The target is DNA-directed RNA polymerase subunit H from unclassified Candidatus Micrarchaeota, possibly a single domain of it.

Target sequence: MNEEMGFKHFLLSEAAVVEDEKALLKKLSLESKDRLPKIPAGDPALTELEREPGSIIELKSINPASGAKETSYRLVEGE

Starting minibinder sequence: SRPRRVRNVRLQLGDTRVLLQMAERGRISFYLIDRRGRPRRISRRRFRRILRRHGVDLRDVMAMVQ

This is the structural model for those sequences.
Amino acid sequence: MNEEMGFKHFLLSEAAVVEDEKALLKKLSLESKDRLPKIPAGDPALTELEREPGSIIELKSINPASGAKETSYRLVEGE
Amino acid sequence: SRPRRVRNVRLQLGDTRVLLQMAERGRISFYLIDRRGRPRRISRRRFRRILRRHGVDLRDVMAMVQ
């Protein structure tokens, strides 16, 4: 839910380590995970997560205006 | 060991950015995010105080991840 009161905005999201990378790459029609967009290991969304470089992260967010769920995938890179 | 799934509530409160992060099995952590996007862990009490300064109830934020 996006609540505005002056400068107040929030984003709800979920980050998860992808377990079956082969299935994901097949689903996305990618020959290598190096083709994924990257995310730094130091990104705040990953702070408590197991996030070794080379892991793939599934990011789910909820558009607060519409309630729509958006899913993307990122390859973890160095700091 | 570190969890493999986390839920996040990121809040922009004027010029202040804060993050509440809930790991699998219910552990909740609170952060300030600096201008470069780097998180610094803070206490629950400090997080609540920041929220109250901006008229936000911590209970409402907690409900978003529970």

Every structure and binding effect described here is a computational prediction, not a measurement.

## Variant 1: P3A/L11F

Problem: Is P3A/L11F predicted to undermine what the starting design already does well against the target?

Solution: No, it builds on it. In the binder's N-terminal loop, P3 rests against target E48 and forms a backbone hydrogen bond with E50, whereas A3 bonds to the backbones of both. On strand 1, binder L11 only grazes target H9 and F10, while the larger, aromatic F11 settles against F10. Either change could account for the gain. Both are carried forward in the template, the best design so far.

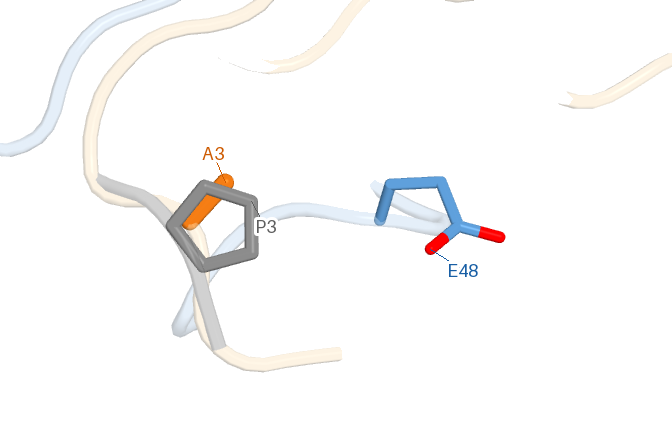
P3A beside target E48, with the old side chain in gray, the new one in orange and target residues in blue. The close-ups each come from a single predicted structure, whose polar contacts are dashed; some don't hold up in repeat predictions, and the text doesn't count them.

## Variant 2: R2Q/I33V

Problem: Is the R2Q/I33V variant expected to retain less affinity than the template?

Solution: Yes, it retains less. Binder R2, in the N-terminal loop, forms a salt bridge with target E50, but neutral Q2 merely brushes E48 and E50. On strand 3, V33 keeps the contact that I33 makes with target P44. Elsewhere, binder V6 loses touch with target A15, and binder R5 comes near the like-charged target K60. The lost salt bridge is a plausible cause, though neither change is tested alone.

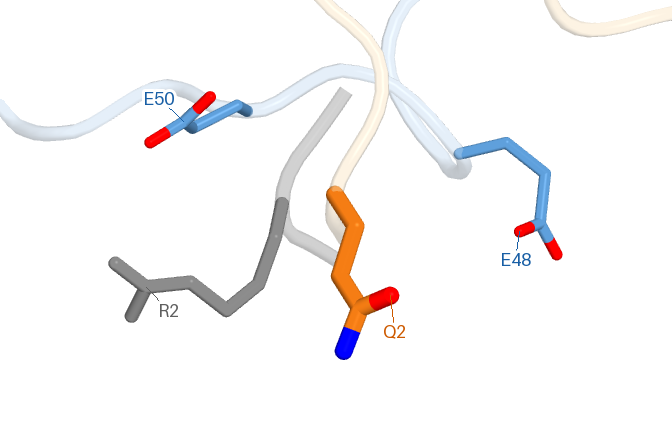
R2Q with target E48 and E50.

## Variant 3: V9A

Problem: By the best estimate, does V9A strengthen, weaken or preserve binding?

Solution: It preserves it, by this estimate. Binder V9, on strand 1, lies against target F10, and the smaller A9 only skims target F10, L11 and L12. That nonpolar contact seems to contribute little. With no clear gain, the template keeps V9.

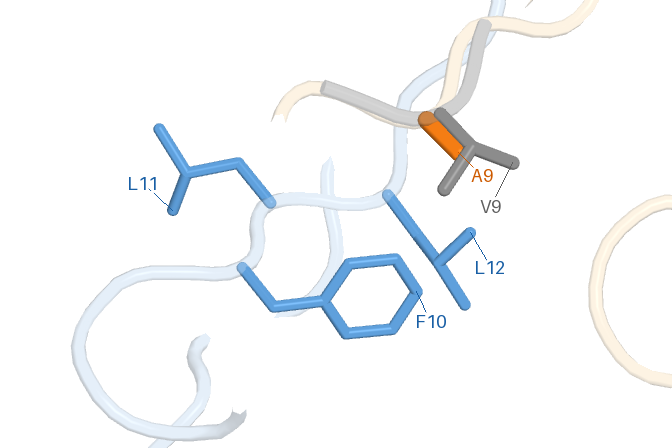
V9A with target F10, L11 and L12.

## Variant 4: S1Y

Problem: Does S1Y leave the binder's predicted affinity intact?

Solution: No, predicted affinity drops. S1, at the tip of the binder's loop, touches target E48, whereas Y1 finds no lasting partner. A bulky ring at the end of the chain may be hard to seat against this acidic patch.

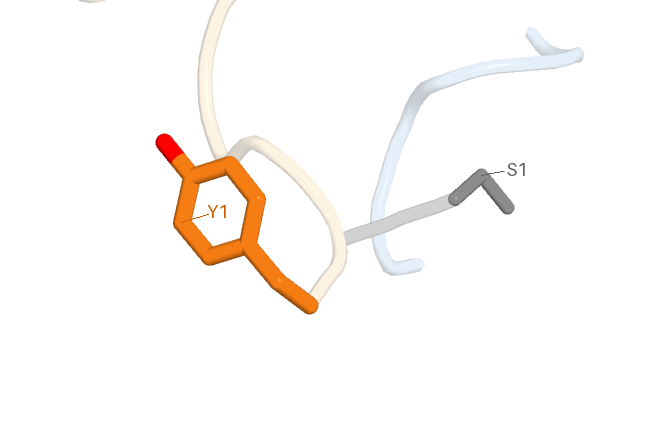
S1Y, with the old binder laid onto the new pose and no target residue close enough to draw.

## Variant 5: A3P

Problem: True or false: A3P would boost the binder's computed affinity.

Solution: False; it goes down. Restoring proline to the loop replaces the backbone hydrogen bond to target E48 with simple contact, while the bond to E50 survives. Binder V6 also slips away from target A15. Because F11 stays in place, this variant shows that A3 helps in its own right, probably because alanine has the backbone NH that proline lacks.

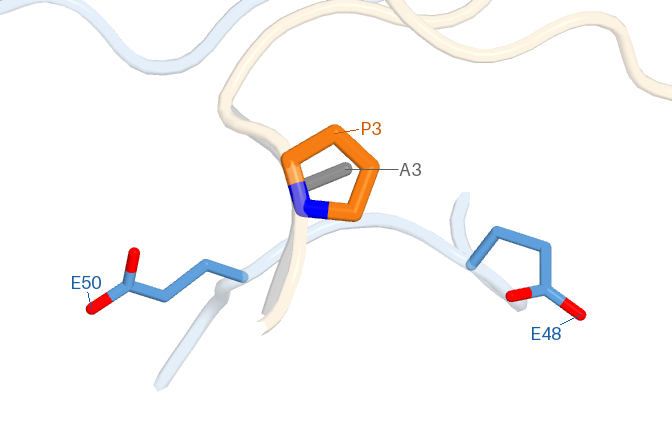
A3P with target E48 and E50.

## Variant 6: S29T/M64L

Problem: Is S29T/M64L predicted to undermine the template's hold on the target?

Solution: No, it roughly keeps pace. On strand 3, binder S29 hydrogen-bonds to target E48, while T29 only leans on it, and binder R41 loses its salt bridge to the same glutamate. On helix 2, M64 contacts target F10, and L64 reaches target M1 and M5 as well. Added nonpolar contact may offset the polar losses, or both may be minor. Neither change is kept.

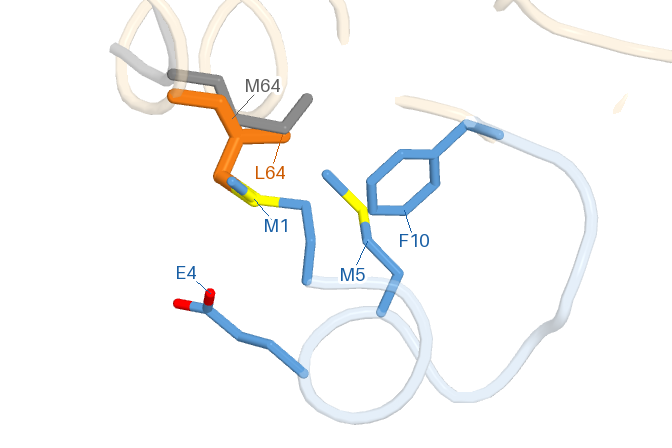
M64L with target M1, E4, M5 and F10.

## Variant 7: R10D

Problem: Is the R10D variant expected to retain less affinity than the template?

Solution: No, it holds far more. On strand 1, binder R10 and D10 make the same backbone hydrogen bond to target L11, and binder P39 loses its contact with target P44, so the contacts do not explain the gain. One possibility is that an acidic residue eases charge repulsion within this arginine-rich binder. D10 joins A3 and F11 in the template.

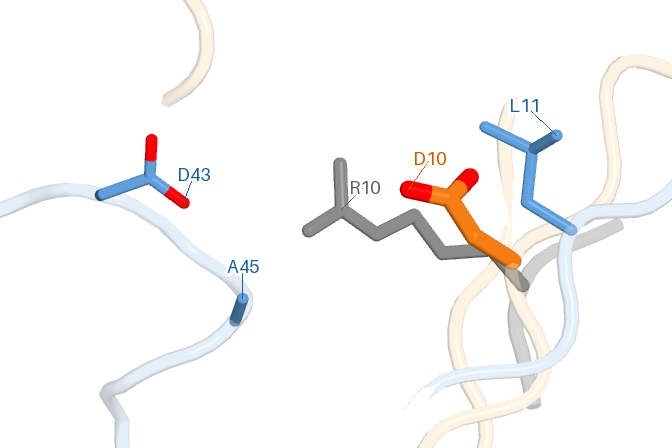
R10D with target L11, D43 and A45.

## Variant 8: N8L

Problem: By the best estimate, does N8L strengthen, weaken or preserve binding?

Solution: It weakens it, by this estimate. Binder N8, on strand 1, pairs with the backbone of target S13 and also hydrogen-bonds to the backbone of A45. L8 keeps the pairing and nestles against both residues, but its side chain cannot bond to A45. Binder R41 also loses its salt bridge to target E48. The site appears to value a polar amide over extra hydrophobic surface.

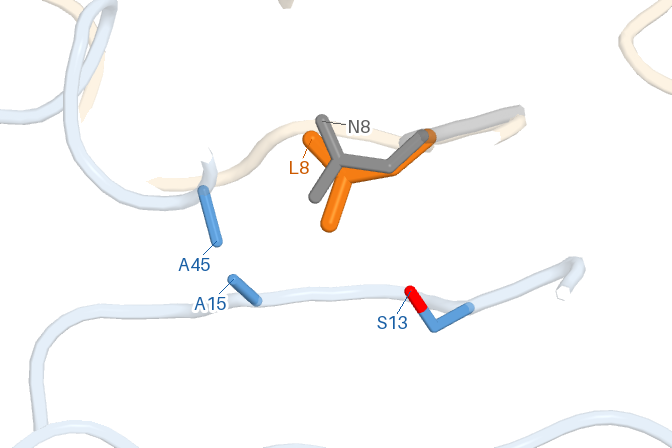
N8L with target S13, A15 and A45.

## Variant 9: S1W/M64I

Problem: Does S1W/M64I leave the binder's predicted affinity intact?

Solution: No, predicted affinity drops sharply. Neither S1 in the current template nor W1 has a lasting target contact. On helix 2, binder M64 rests on target F10, whereas I64 meets M5 and L12 instead. Both changes are suspects: S1Y hints that a large aromatic residue is unwelcome at position 1, and isoleucine gives up the F10 contact that leucine preserves in variant 6.

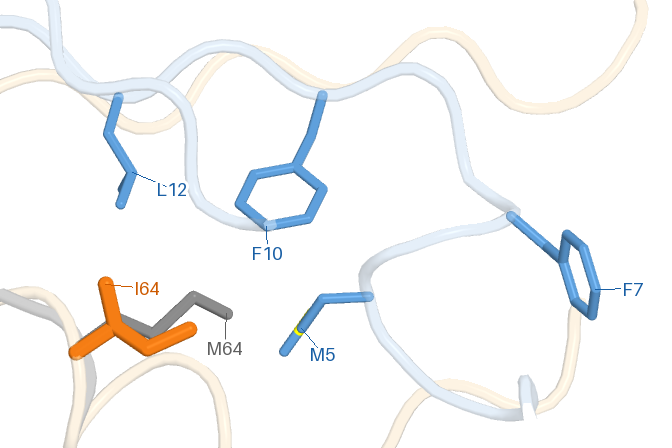
M64I with target M5, F7, F10 and L12.

## Variant 10: Y31D

Problem: True or false: Y31D would boost the binder's computed affinity.

Solution: False; it goes down. Binder Y31, on strand 3, lies against target T47 and hydrogen-bonds to E48. D31 hardly reaches T47, and nearby binder S29 loses its own bond to E48. Aspartate probably lacks the reach of tyrosine, and it brings a negative charge toward a glutamate.

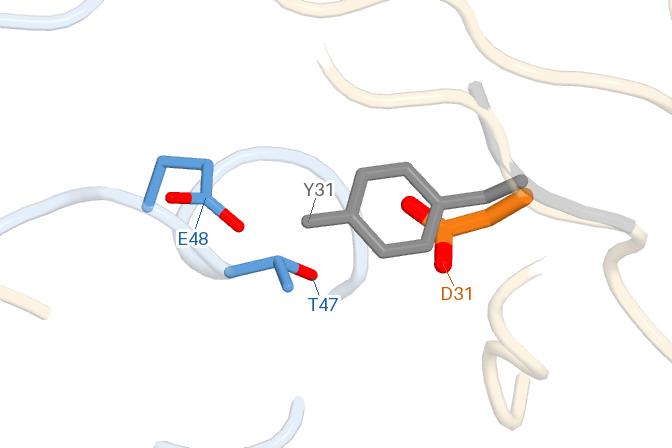
Y31D with target T47 and E48.

## Variant 11: Q12D/L19H

Problem: Is Q12D/L19H predicted to undermine what the template already does well?

Solution: Yes, it undermines it severely. On strand 1, binder D12 retains the backbone hydrogen bond of Q12 to target H9. On strand 2, H19 touches target P44 just as L19 does. These unchanged contacts leave the loss unexplained. Polar histidine may suit the proline ring less well than leucine, or aspartate may destabilize the strand, but the variant cannot separate the two.

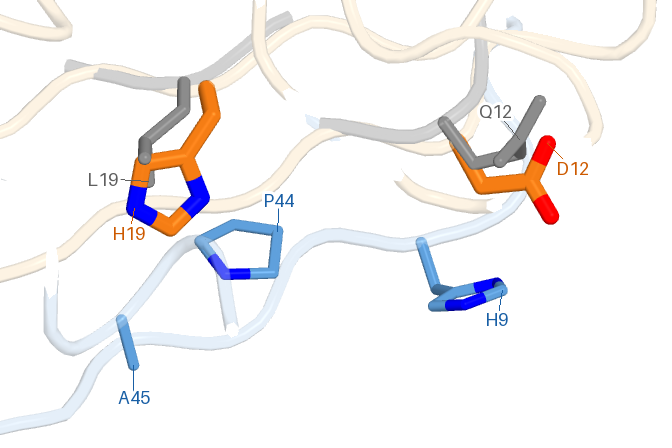
Q12D/L19H with target H9, P44 and A45.

## Variant 12: G37L/R41I

Problem: Is the G37L/R41I variant expected to retain less affinity than the template?

Solution: Yes, it retains far less. Both positions lie on binder strand 4. G37 only grazes target G42 and P44, and L37 makes fuller contact with P44. R41 forms a salt bridge with target E48, whereas I41 has no steady partner. Losing the charge may hurt, but variant 6 loses that bridge without a net penalty, so replacing a flexible glycine could matter too.

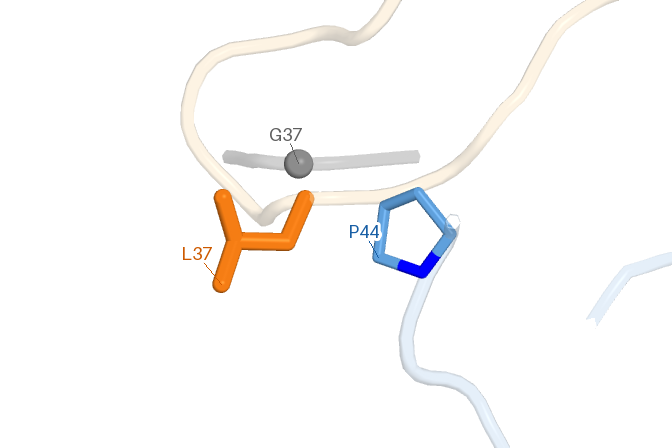
G37L with target P44.

## Variant 13: R5V

Problem: By the best estimate, does R5V strengthen, weaken or preserve binding?

Solution: It weakens it, by this estimate. Binder R5, on strand 1, contacts target A16, and V5 touches both E14 and A16, so lost contact is not the explanation. Arginine's positive charge may complement the acidic surface around target E14 and E58, even without a steady salt bridge in the template.

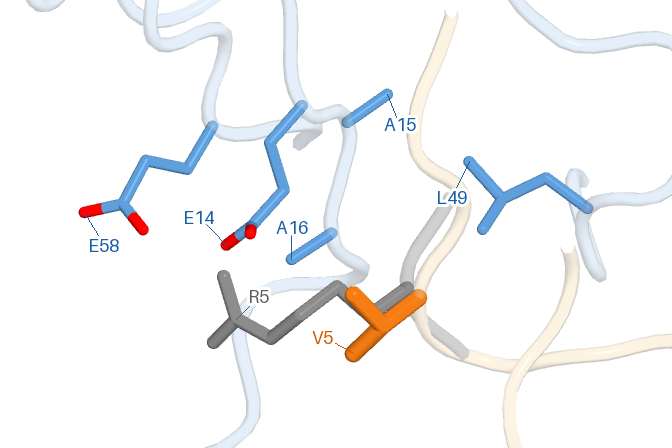
R5V with target E14, A15, A16, L49 and E58.

## Variant 14: R7Q

Problem: Does R7Q leave the binder's predicted affinity intact?

Solution: No, predicted affinity drops. Binder R7, on strand 1, lies along target E14, while Q7 makes only glancing contact with S13 and E14. New contacts, from binder R5 to target E14 and from binder V9 and M64 to target L12, do not compensate. A long, positive side chain seems to suit this glutamate better than a neutral one.

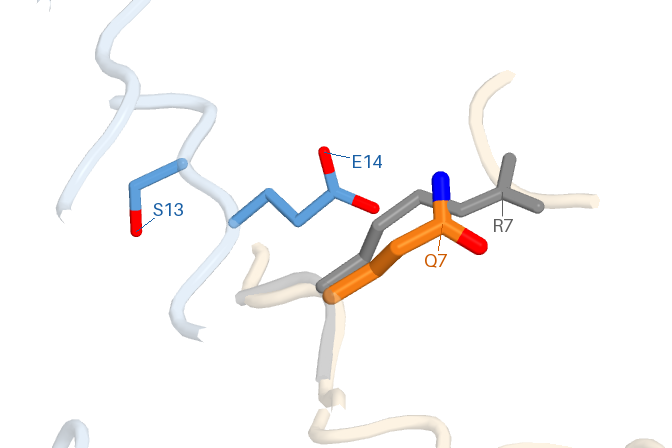
R7Q with target S13 and E14.

## Variant 15: R7N

Problem: True or false: R7N would boost the binder's computed affinity.

Solution: False; it falls steeply. Like glutamine, N7 trades arginine's contact with target E14 for a faint brush with S13 and E14. The loss comes even though binder N8 gains a hydrogen bond to target S13, and binder R5 and V9 pick up target E14 and L12, respectively. Both amides remove the charge, but asparagine is shorter and less suited to a strand, which may explain its larger penalty.

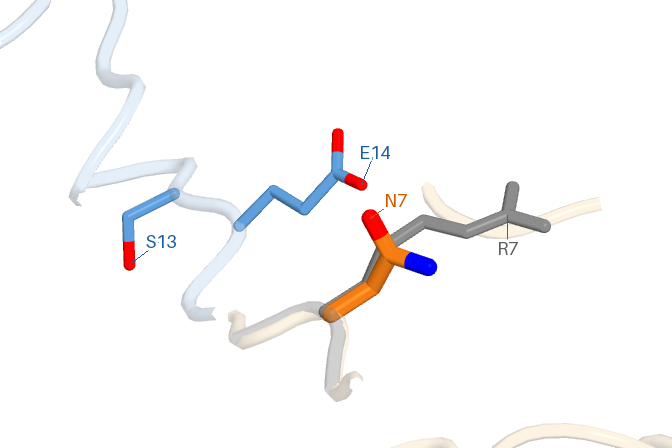
R7N with target S13 and E14.

## Variant 16: A3R/Q12L

Problem: Is A3R/Q12L predicted to undermine the template's hold on the target?

Solution: Yes, it undermines it badly. In the binder's loop, R3 keeps the backbone hydrogen bond to target E50 but loses the one to E48, and binder R27 loses its salt bridge to E48. On strand 1, L12 retains the backbone bond of Q12 to target H9. Disruption around E48 is a plausible cause, echoing A3P. However, both variants that replace Q12 fare far worse, so that change may contribute.

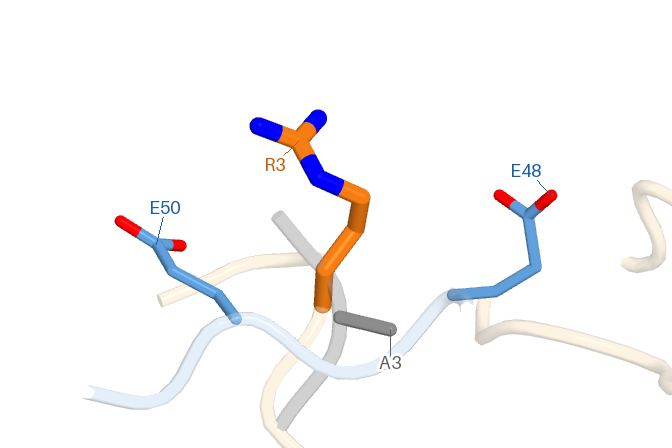
A3R with target E48 and E50.

## Variant 17: D60E

Problem: Is the D60E variant expected to retain less affinity than the template?

Solution: No, it retains about the same. Neither D60 nor E60, on binder helix 2, makes a lasting contact with the target. Lengthening the side chain while keeping its charge seems to matter little here, and the template keeps D60.

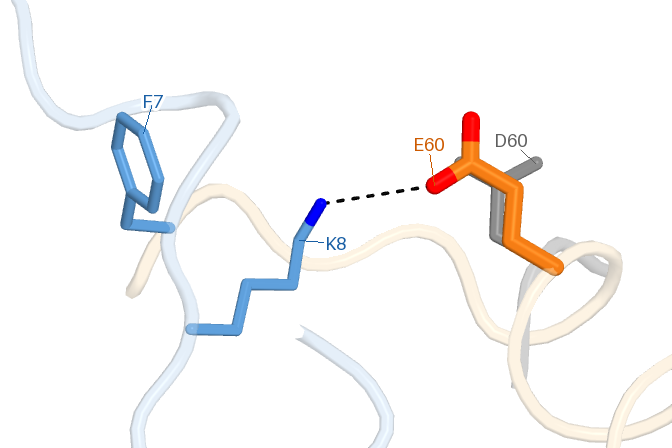
D60E with target F7 and K8.

## What the target asks of a binder

The best design overall is variant 7, which carries P3A/R10D/L11F. Its predicted binding is far better than that of the starting design, and its interface is modelled with confidence.

Final sequence: SRARRVRNVDFQLGDTRVLLQMAERGRISFYLIDRRGRPRRISRRRFRRILRRHGVDLRDVMAMVQ

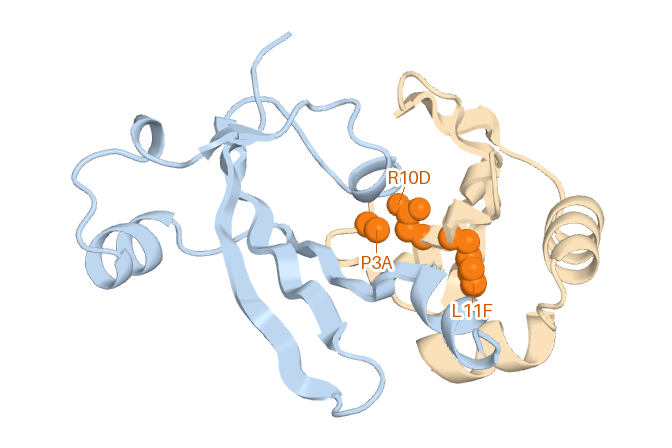
The final complex, with the target in pale blue, the binder in pale orange and the side chains that differ from the start as orange spheres.

The predictions favor a binder that pairs along the target's exposed strand, with backbone hydrogen bonds from binder R4, V6, N8, D10 and Q12 to target V17, A15, S13, L11 and H9. Within this stretch, they favor arginine at positions 5 and 7 near target E14, an amide at 8 to reach the backbone of target A45, and aspartate over arginine at 10. Binder R4 also forms salt bridges with target E19 and E50.

Target E48 is the other hub. It accepts a backbone bond from binder A3, hydrogen bonds from Q21, S29 and Y31, and salt bridges from R27 and R41. The predictions favor alanine over proline at 3 and tyrosine over aspartate at 31. Nonpolar side chains complete the interface: binder F11 and M64 cover target F10, while binder L19 and I33 cover target P44, though none of these is tested alone. Alanine at 9 and glutamate at 60 are tolerated.

The predictions argue against a bulky aromatic residue at position 1, proline at 3, an acid facing target E48, and removing the charge at 5 or 7. Changes at 2, 12, 19, 33, 37 and 41 call for caution, although they appear only in pairs. Above all, trading a well-placed polar or charged group for more hydrophobic contact brings no predicted gain on this surface.